Researcher: An exposed stretch of strands asks a binder to satisfy backbone hydrogen bonds and cover hydrophobic side chains amid charged ones. That is the problem on this NERD domain-containing protein.

The target sequence is: MPVDGFVVDIVRGDLLIEIQTGNFSSIKHKLRTLTEEHPVRLVYPVARNKWLVKLPRDGEGDPRRRKSPKHGTCAHLFDELVSLPRLLNRANFTVEVLLIHEEEVRRYVGNRAWRRRGWATEERRLLEVVDRRLFASPADLACLIPADLAEPFTTADLADAIGEQRRLAQKMAYCLRKMHVLTPVDKRGNAILYVRRQT

The starting minibinder, of 83 residues, is: MGEFEAKVPVPESTLRLVDGKVRRFEGEELTVRGRTYRFTPIVRREGDELVVTIIAETEDKRILMALFIGYVTPRNLEELLRR

This is the structural model for those sequences.
């Protein structure tokens, strides 16, 4: 049985804080409803560095710890934000990326976790908060585009500039276009060329 | 009582407010999953980093981490350290 140690609802005065590690599409209607009456902050923990700890299968021996090759960045927010790109247009909705160092402990449970070859998450440990980035508006998210990236640019240019995969840059451009902070202005072959919209 | 701690980044101005002493603060409250928890923040400096410990009336590590995430921000730490 997977354990999601970061998925939790917190109330702090009038502010509703939702910590979510993924599946933003599943909470989209909840977030829309909550922002009708309350300020809402969505906290998205992203592991800059992550260690995987596999517990002994039969209770004998030491746990095995290894560093995951995964390196998360603030831009990885867009992997999930594609499900709800317009919510940041609301004044009382904010997103905070929490860059962390994380340790994930896994236990062998057999067939119940066949997609993970029998291993299920038992615990996720926050080791360090490396950074907290608050995005209160689409303009704040647009700041993730490097200032020195020449306009107009394609998603390939964006991917190169931020050091990310093409697919992530495509999600980023999609979201920023839906937020009205990027504008398509031309094509280079089949590739759309974008410029930043003035805020 | 359970506890959870992690290192946190803070502005240099906040870091200078900690003079090598362990600072223990009186109780704070947050509501997590519909239940109110009273917790004690403890702050210490280790080199150029702050380490914040949350102590609360729970052994549930998920609740402890949520209290940490919900409370421990540079702004809240600065306010605490200036008391």
């Amino acid at each position: 049985m997977p354990v999601d140690g970061f998925v939790v609802d917190i109330v702090r005065g009038d502010l509703l804080i939702e910590i979510q590690t993924g599946n933003f599409s599943s909470i989209k209607h909840k977030l829309r409803t909550l922002t009708e009456e309350h300020p809402v902050r969505l906290v998205y923990p992203v592991a800059r560095n992550k260690w995987l700890v596999k517990l002994p299968r039969d209770g004998e021996g030491d746990p095995r710890r290894r560093k995951s090759p995964k390196h998360g960045t603030c831009a990885h927010l867009f992997d999930e934000l594609v499900s709800l790109p317009r919510l940041l247009n609301r004044a009382n909705f904010t997103v905070e990326v929490l860059l962390i160092h994380e340790e994930e402990v896994r236990r062998y449970v057999g067939n119940r976790a066949w997609r993970r070859r029998g291993w299920a998450t038992e615990e996720r440990r926050l080791l360090e908060v490396v950074d907290r980035r608050l995005f209160a508006s689409p303009a704040d998210l647009a700041c993730l585009i490097p200032a020195d990236l020449a306009e107009p640019f394609t998603t390939a240019d964006l991917a190169d500039a931020i050091g990310e995969q093409r697919r992530l840059a495509q999600k980023m451009a999609y979201c920023l276009r839906k937020m009205h902070v990027l504008t398509p202005v031309d094509k280079r072959g089949n590739a759309i060329l974008y410029v930043r919209r003035q805020t | 009582m359970g506890e959870f701690e992690a290192k946190v980044p803070v502005p240099e101005s906040t870091l200078r407010l900690v003079d090598g002493k362990v600072r223990r603060f009186e109780g704070e409250e947050l509501t997590v999953r519909g239940r109110t928890y009273r917790f004690t923040p403890i702050v210490r400096r280790e080199g150029d980093e702050l380490v914040v410990t949350i102590i609360a009336e729970t052994e549930d590590k998920r609740i402890l981490m949520a209290l940490f995430i919900g409370y421990v921000t540079p702004r809240n730490l600065e306010e605490l350290l200036r008391r």

Modeller: All structures and binding effects here come from computation, not measurement.

Researcher: What do p.Leu30Asp in binder strand 2 and p.Ile69Ala in helix 2 do together?

Modeller: They are predicted to destabilize the complex greatly. In the starting baseline, Leu30 rests against target Arg12, and Ile69 against target Ile19, Leu98 and Leu126. The variant has no reliable placement. Lost hydrophobic packing is a likely cause, though neither edit can be singled out.

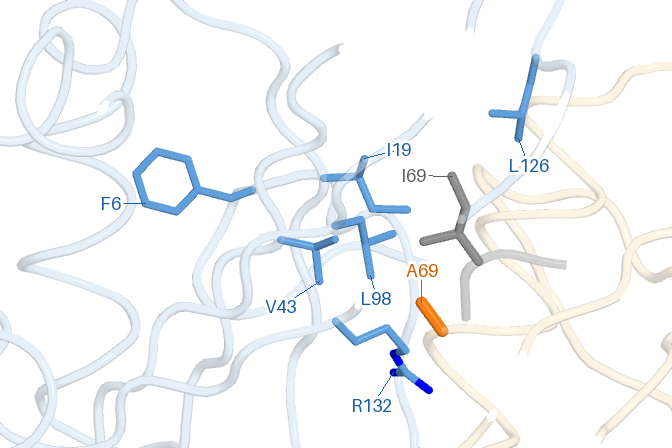
The p.Ile69Ala site, old side chain gray and new orange, with target residues including Ile19, Leu98 and Leu126 in blue. Dashes in these pictures mark polar contacts in a single prediction; the discussion ignores those that don't recur across predictions.

Researcher: And p.Val32Ile, in strand 2?

Modeller: Computed binding goes down. Either side chain only grazes target Val8, Asp9 and Ile10, and binder Phe68 gains packing against target Val129, so the contacts don't explain the loss.

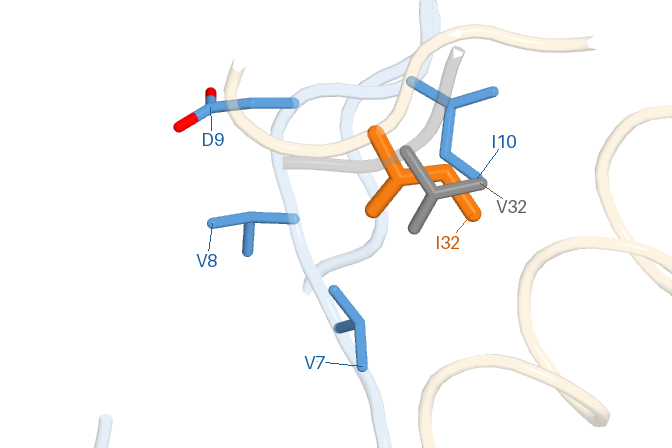
The p.Val32Ile edit beside target Val7, Val8, Asp9 and Ile10.

Researcher: What about p.Phe4Glu with p.Val8Leu, both in strand 1?

Modeller: The pair is expected to hurt badly. In the baseline, binder Phe4 covers target Leu126 and binder Val8 meets target Val129; the variant has no dependable binding arrangement. A charge against leucine, a poorly fitting larger side chain, or both could be responsible.

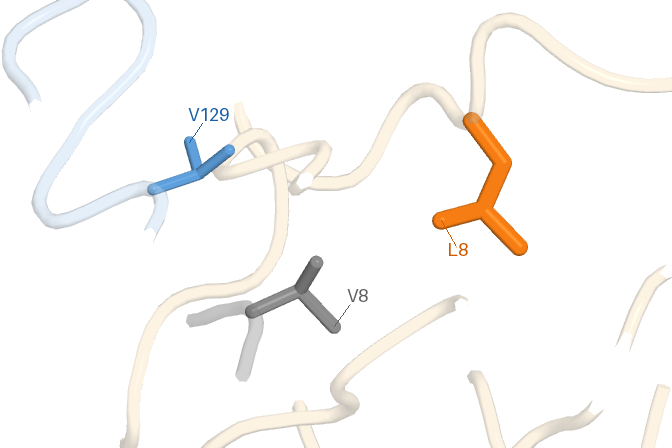
The p.Val8Leu edit near target Val129, with the variant overlaid on the baseline pose.

Researcher: How does p.Lys7Glu, on the same strand, fare?

Modeller: It is computed to be very unfavorable. Lys7 lies against target Glu128 and pairs its backbone with target Val129. With glutamate, the binder's position becomes uncertain, plausibly because Glu128 repels it.

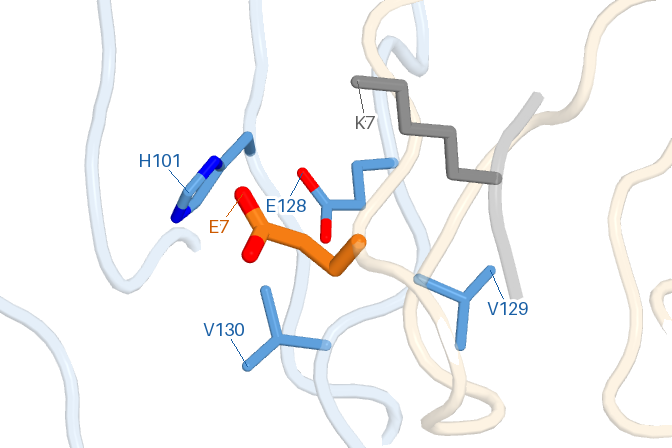
The p.Lys7Glu variant superposed on the baseline pose, near target Glu128, Val129 and Val130.

Researcher: And p.Lys61Glu, in helix 2?

Modeller: It is predicted to destabilize the complex. Lys61 forms a salt bridge with target Glu123, whereas Glu61 brings a negative charge close to it, probably turning attraction into repulsion.

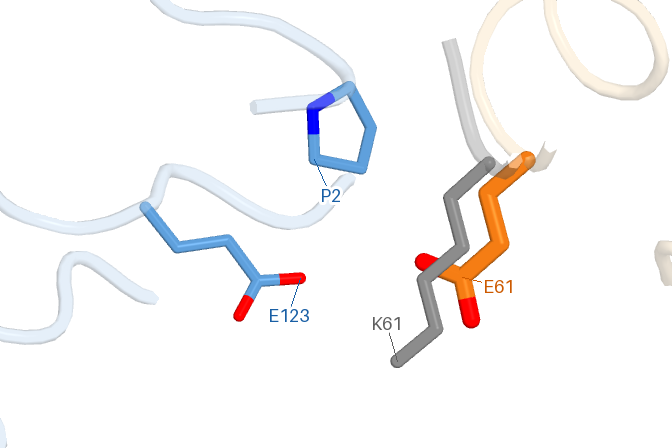
The p.Lys61Glu edit with target Pro2 and Glu123.

Researcher: What does p.Arg75Asn do, in the loop after helix 2?

Modeller: Computed binding goes up, and this variant becomes the baseline. Neither residue touches the target consistently, so the effect seems indirect. Binder Phe68 gains packing against target Val129, and target Arg132 hydrogen-bonds to the binder backbone at Pro9 instead of Ile69.

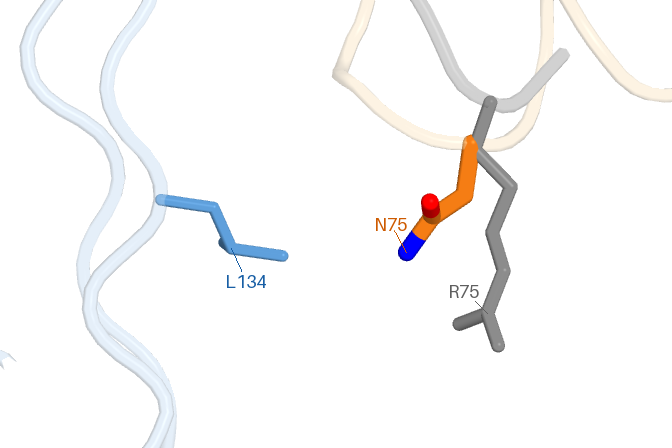
The p.Arg75Asn edit near target Leu134, with the old binder overlaid on the new pose.

Researcher: What about p.Met65Glu, in helix 2?

Modeller: It is expected to help, and is carried forward. Met65 lies against target Phe6 and Leu126; Glu65 still touches Leu126 and hydrogen-bonds to its backbone, which may anchor the helix. Elsewhere, binder Arg33 gains a salt bridge with target Asp9 and a backbone bond with target Val8, and binder Gly34 pairs with target Met1, although some packing against target Val8 is lost.

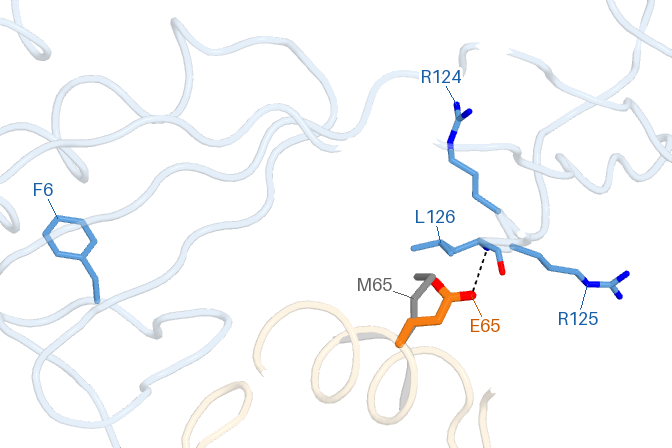
The p.Met65Glu edit with target Phe6, Arg124, Arg125 and Leu126.

Researcher: And p.Asn76Glu, in helix 3?

Modeller: This edit is computed to be unfavorable. Asn76 touches and hydrogen-bonds to target Arg12. Glu76 keeps the packing but trades the bond for a salt bridge with target Arg41. Losses elsewhere, including binder Thr73's bond to target Glu96 and binder Ile69's contact with target Leu126, may outweigh the gains.

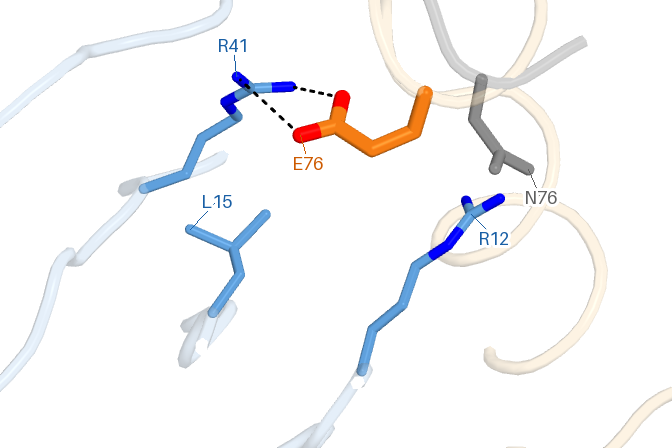
The p.Asn76Glu edit among target Arg12, Leu15 and Arg41.

Researcher: How about p.Thr36Arg, in strand 3?

Modeller: Predicted binding is essentially unchanged, so the baseline stays. Neither side chain makes lasting contact with the target.

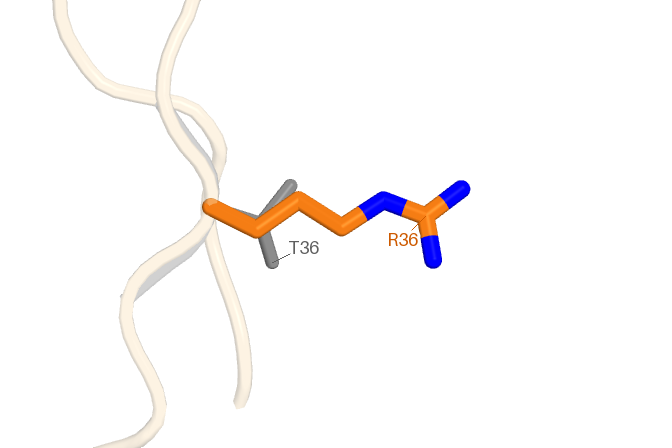
The p.Thr36Arg edit, with no target residue near enough to draw.

Researcher: What happens with p.Tyr71Val in helix 2 plus p.Asn76Glu?

Modeller: Together they are predicted to stabilize the complex, and both join the baseline. Tyr71 has no persistent target contact, but in the variant the backbones of binder Gly70, Val71 and Glu76 all hydrogen-bond to target Arg12. Glu76 also lies against Arg12 and target Leu15. Since p.Asn76Glu alone is expected to hurt, the smaller residue at 71 may let this segment settle around Arg12. Valine's effect without Glu76 is unknown.

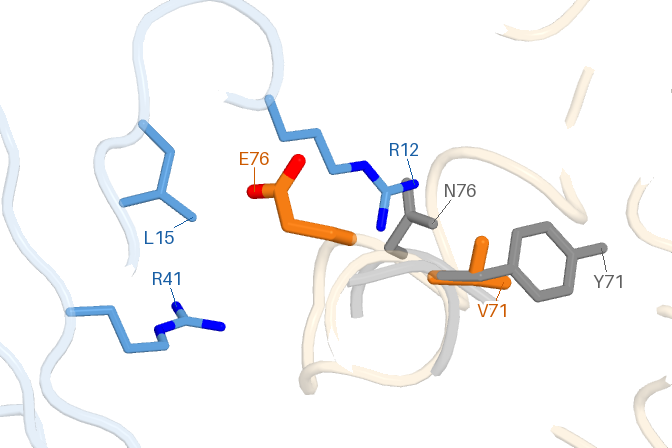
The p.Asn76Glu and p.Tyr71Val edits with target Arg12, Leu15 and Arg41.

Researcher: And p.Lys7Glu combined with the loop edit p.Pro74Val?

Modeller: Computed binding goes down. Glu7 keeps the backbone pairing with target Val129 but sits near the like charge of target Glu128. Val74 retains proline's contacts with target Arg41, Glu96, Arg132 and Leu134, adding a backbone bond to Glu96. Repulsion would fit both Glu7 variants, but valine's share isn't isolated.

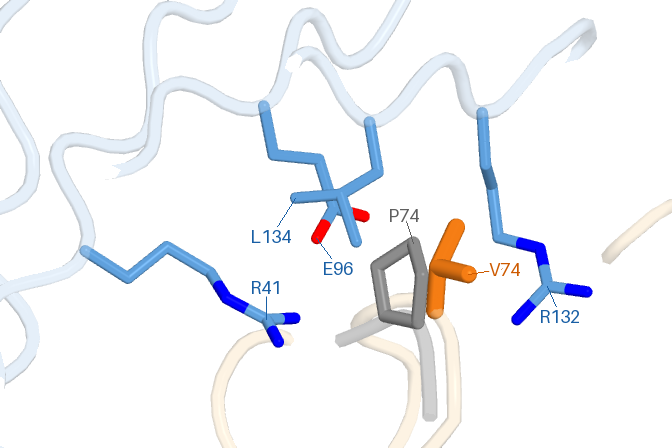
The p.Pro74Val edit with target Arg41, Glu96, Arg132 and Leu134.

Researcher: What of p.Ala6Ile in strand 1 with p.Val71Trp in helix 2?

Modeller: They are expected to hurt. Ala6 just brushes the target, whereas Ile6 packs along target Leu126 through Val129, and Trp71 keeps the backbone bond to target Arg12. However, binder Val8, Ile69 and Thr73 lose contacts with target Arg132, Leu126 and Arg41, respectively. Added bulk at either site may displace these neighbours.

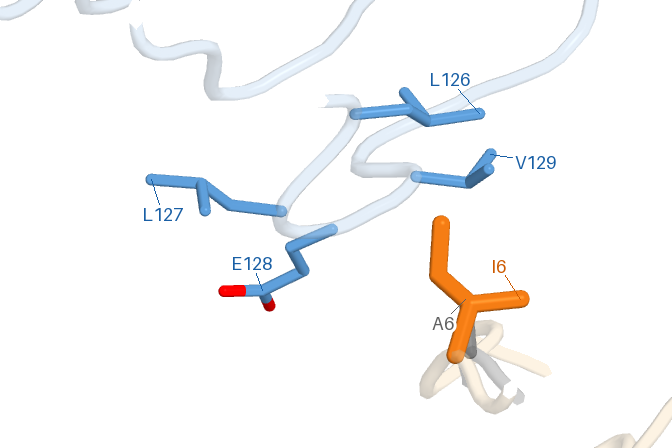
The p.Ala6Ile edit alongside target Leu126, Leu127, Glu128 and Val129.

Researcher: And p.Val72Phe, in helix 2?

Modeller: Computed binding goes down sharply. Val72's backbone hydrogen-bonds to target Arg132. Phe72 loses that bond while pressing against target Leu98, Val129 and Arg132. Binder Val71 also loses its bond to target Arg12, and binder Val8 and Ile69 lose some packing, suggesting that the ring wedges the surfaces out of alignment.

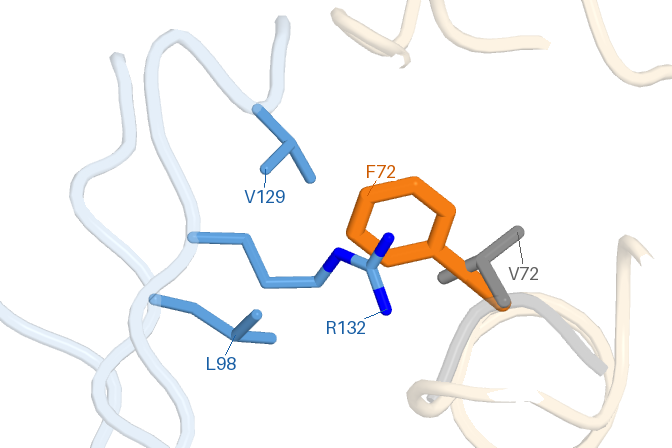
The p.Val72Phe edit with target Leu98, Val129 and Arg132.

Researcher: How does p.Thr31Val, in strand 2, fare?

Modeller: It is computed to be about neutral and isn't kept. Both residues touch target Val11 and pair with its backbone, so threonine's hydroxyl appears dispensable.

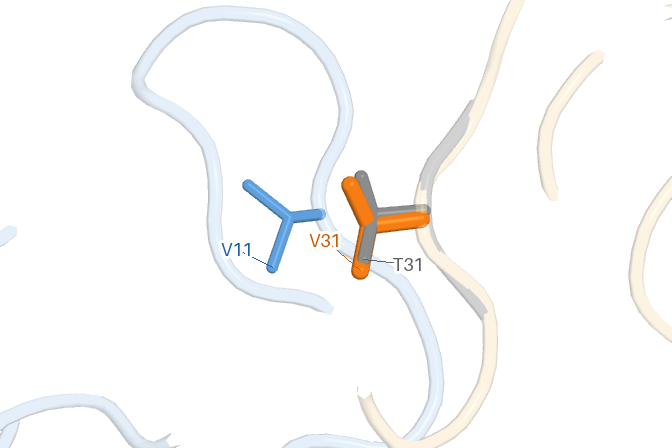
The p.Thr31Val edit beside target Val11.

Researcher: What about p.Val8Phe in strand 1 with p.Val10Glu in the following loop?

Modeller: They are predicted to destabilize the complex severely. In the baseline, binder Val8 fits against target Val129 and Arg132, while binder Val10 skims Arg132. The variant cannot be placed with confidence. Crowding by the ring is plausible, but the new charge could also contribute.

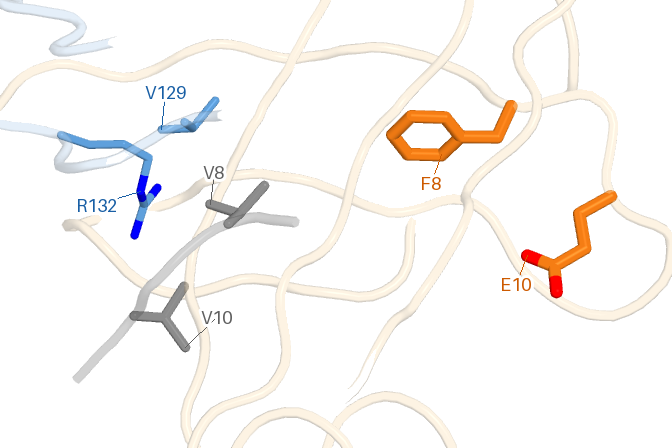
The p.Val8Phe and p.Val10Glu edits near target Val129 and Arg132, with the variant overlaid on the baseline pose.

Researcher: Which design ranks highest overall?

Modeller: The one carrying p.Met65Glu, p.Tyr71Val, p.Arg75Asn and p.Asn76Glu, with predicted binding far better than the start's.

Its sequence is: MGEFEAKVPVPESTLRLVDGKVRRFEGEELTVRGRTYRFTPIVRREGDELVVTIIAETEDKRILEALFIGVVTPNELEELLRR

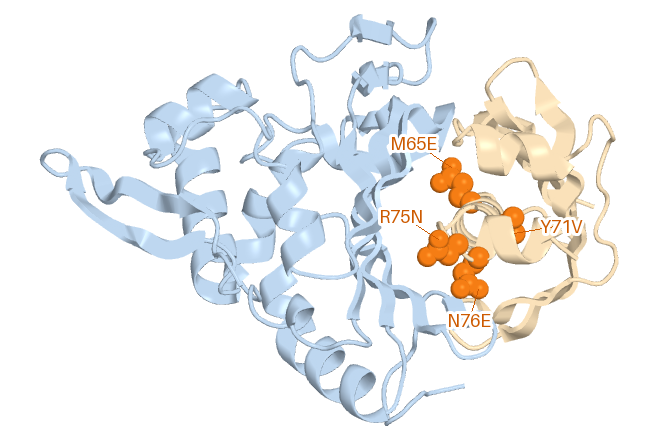
The whole final complex, target pale blue and binder pale orange, with side chains that differ from the start as orange spheres.

Researcher: What does this target want from a binder?

Modeller: The predictions favor backbone pairing on both sides of the site: binder Lys7 with target Val129, and binder Thr31 and Arg33 with target Val11, Val8 and Asp9. They favor hydrophobic side chains at binder Phe4, Val8, Leu30 and Ile69, although that evidence comes from paired edits. Glutamate suits binder position 65, reaching the backbone of target Leu126, and asparagine suits 75. Glutamate at 76 is favored alongside valine at 71, with both backbones engaging target Arg12.

They disfavor negative charge at binder positions 7 and 61, an aromatic ring at 72, and even modestly more bulk at 32 and possibly 8. Extra packing tends to be computed as unfavorable when it costs existing hydrogen bonds and neighbouring contacts.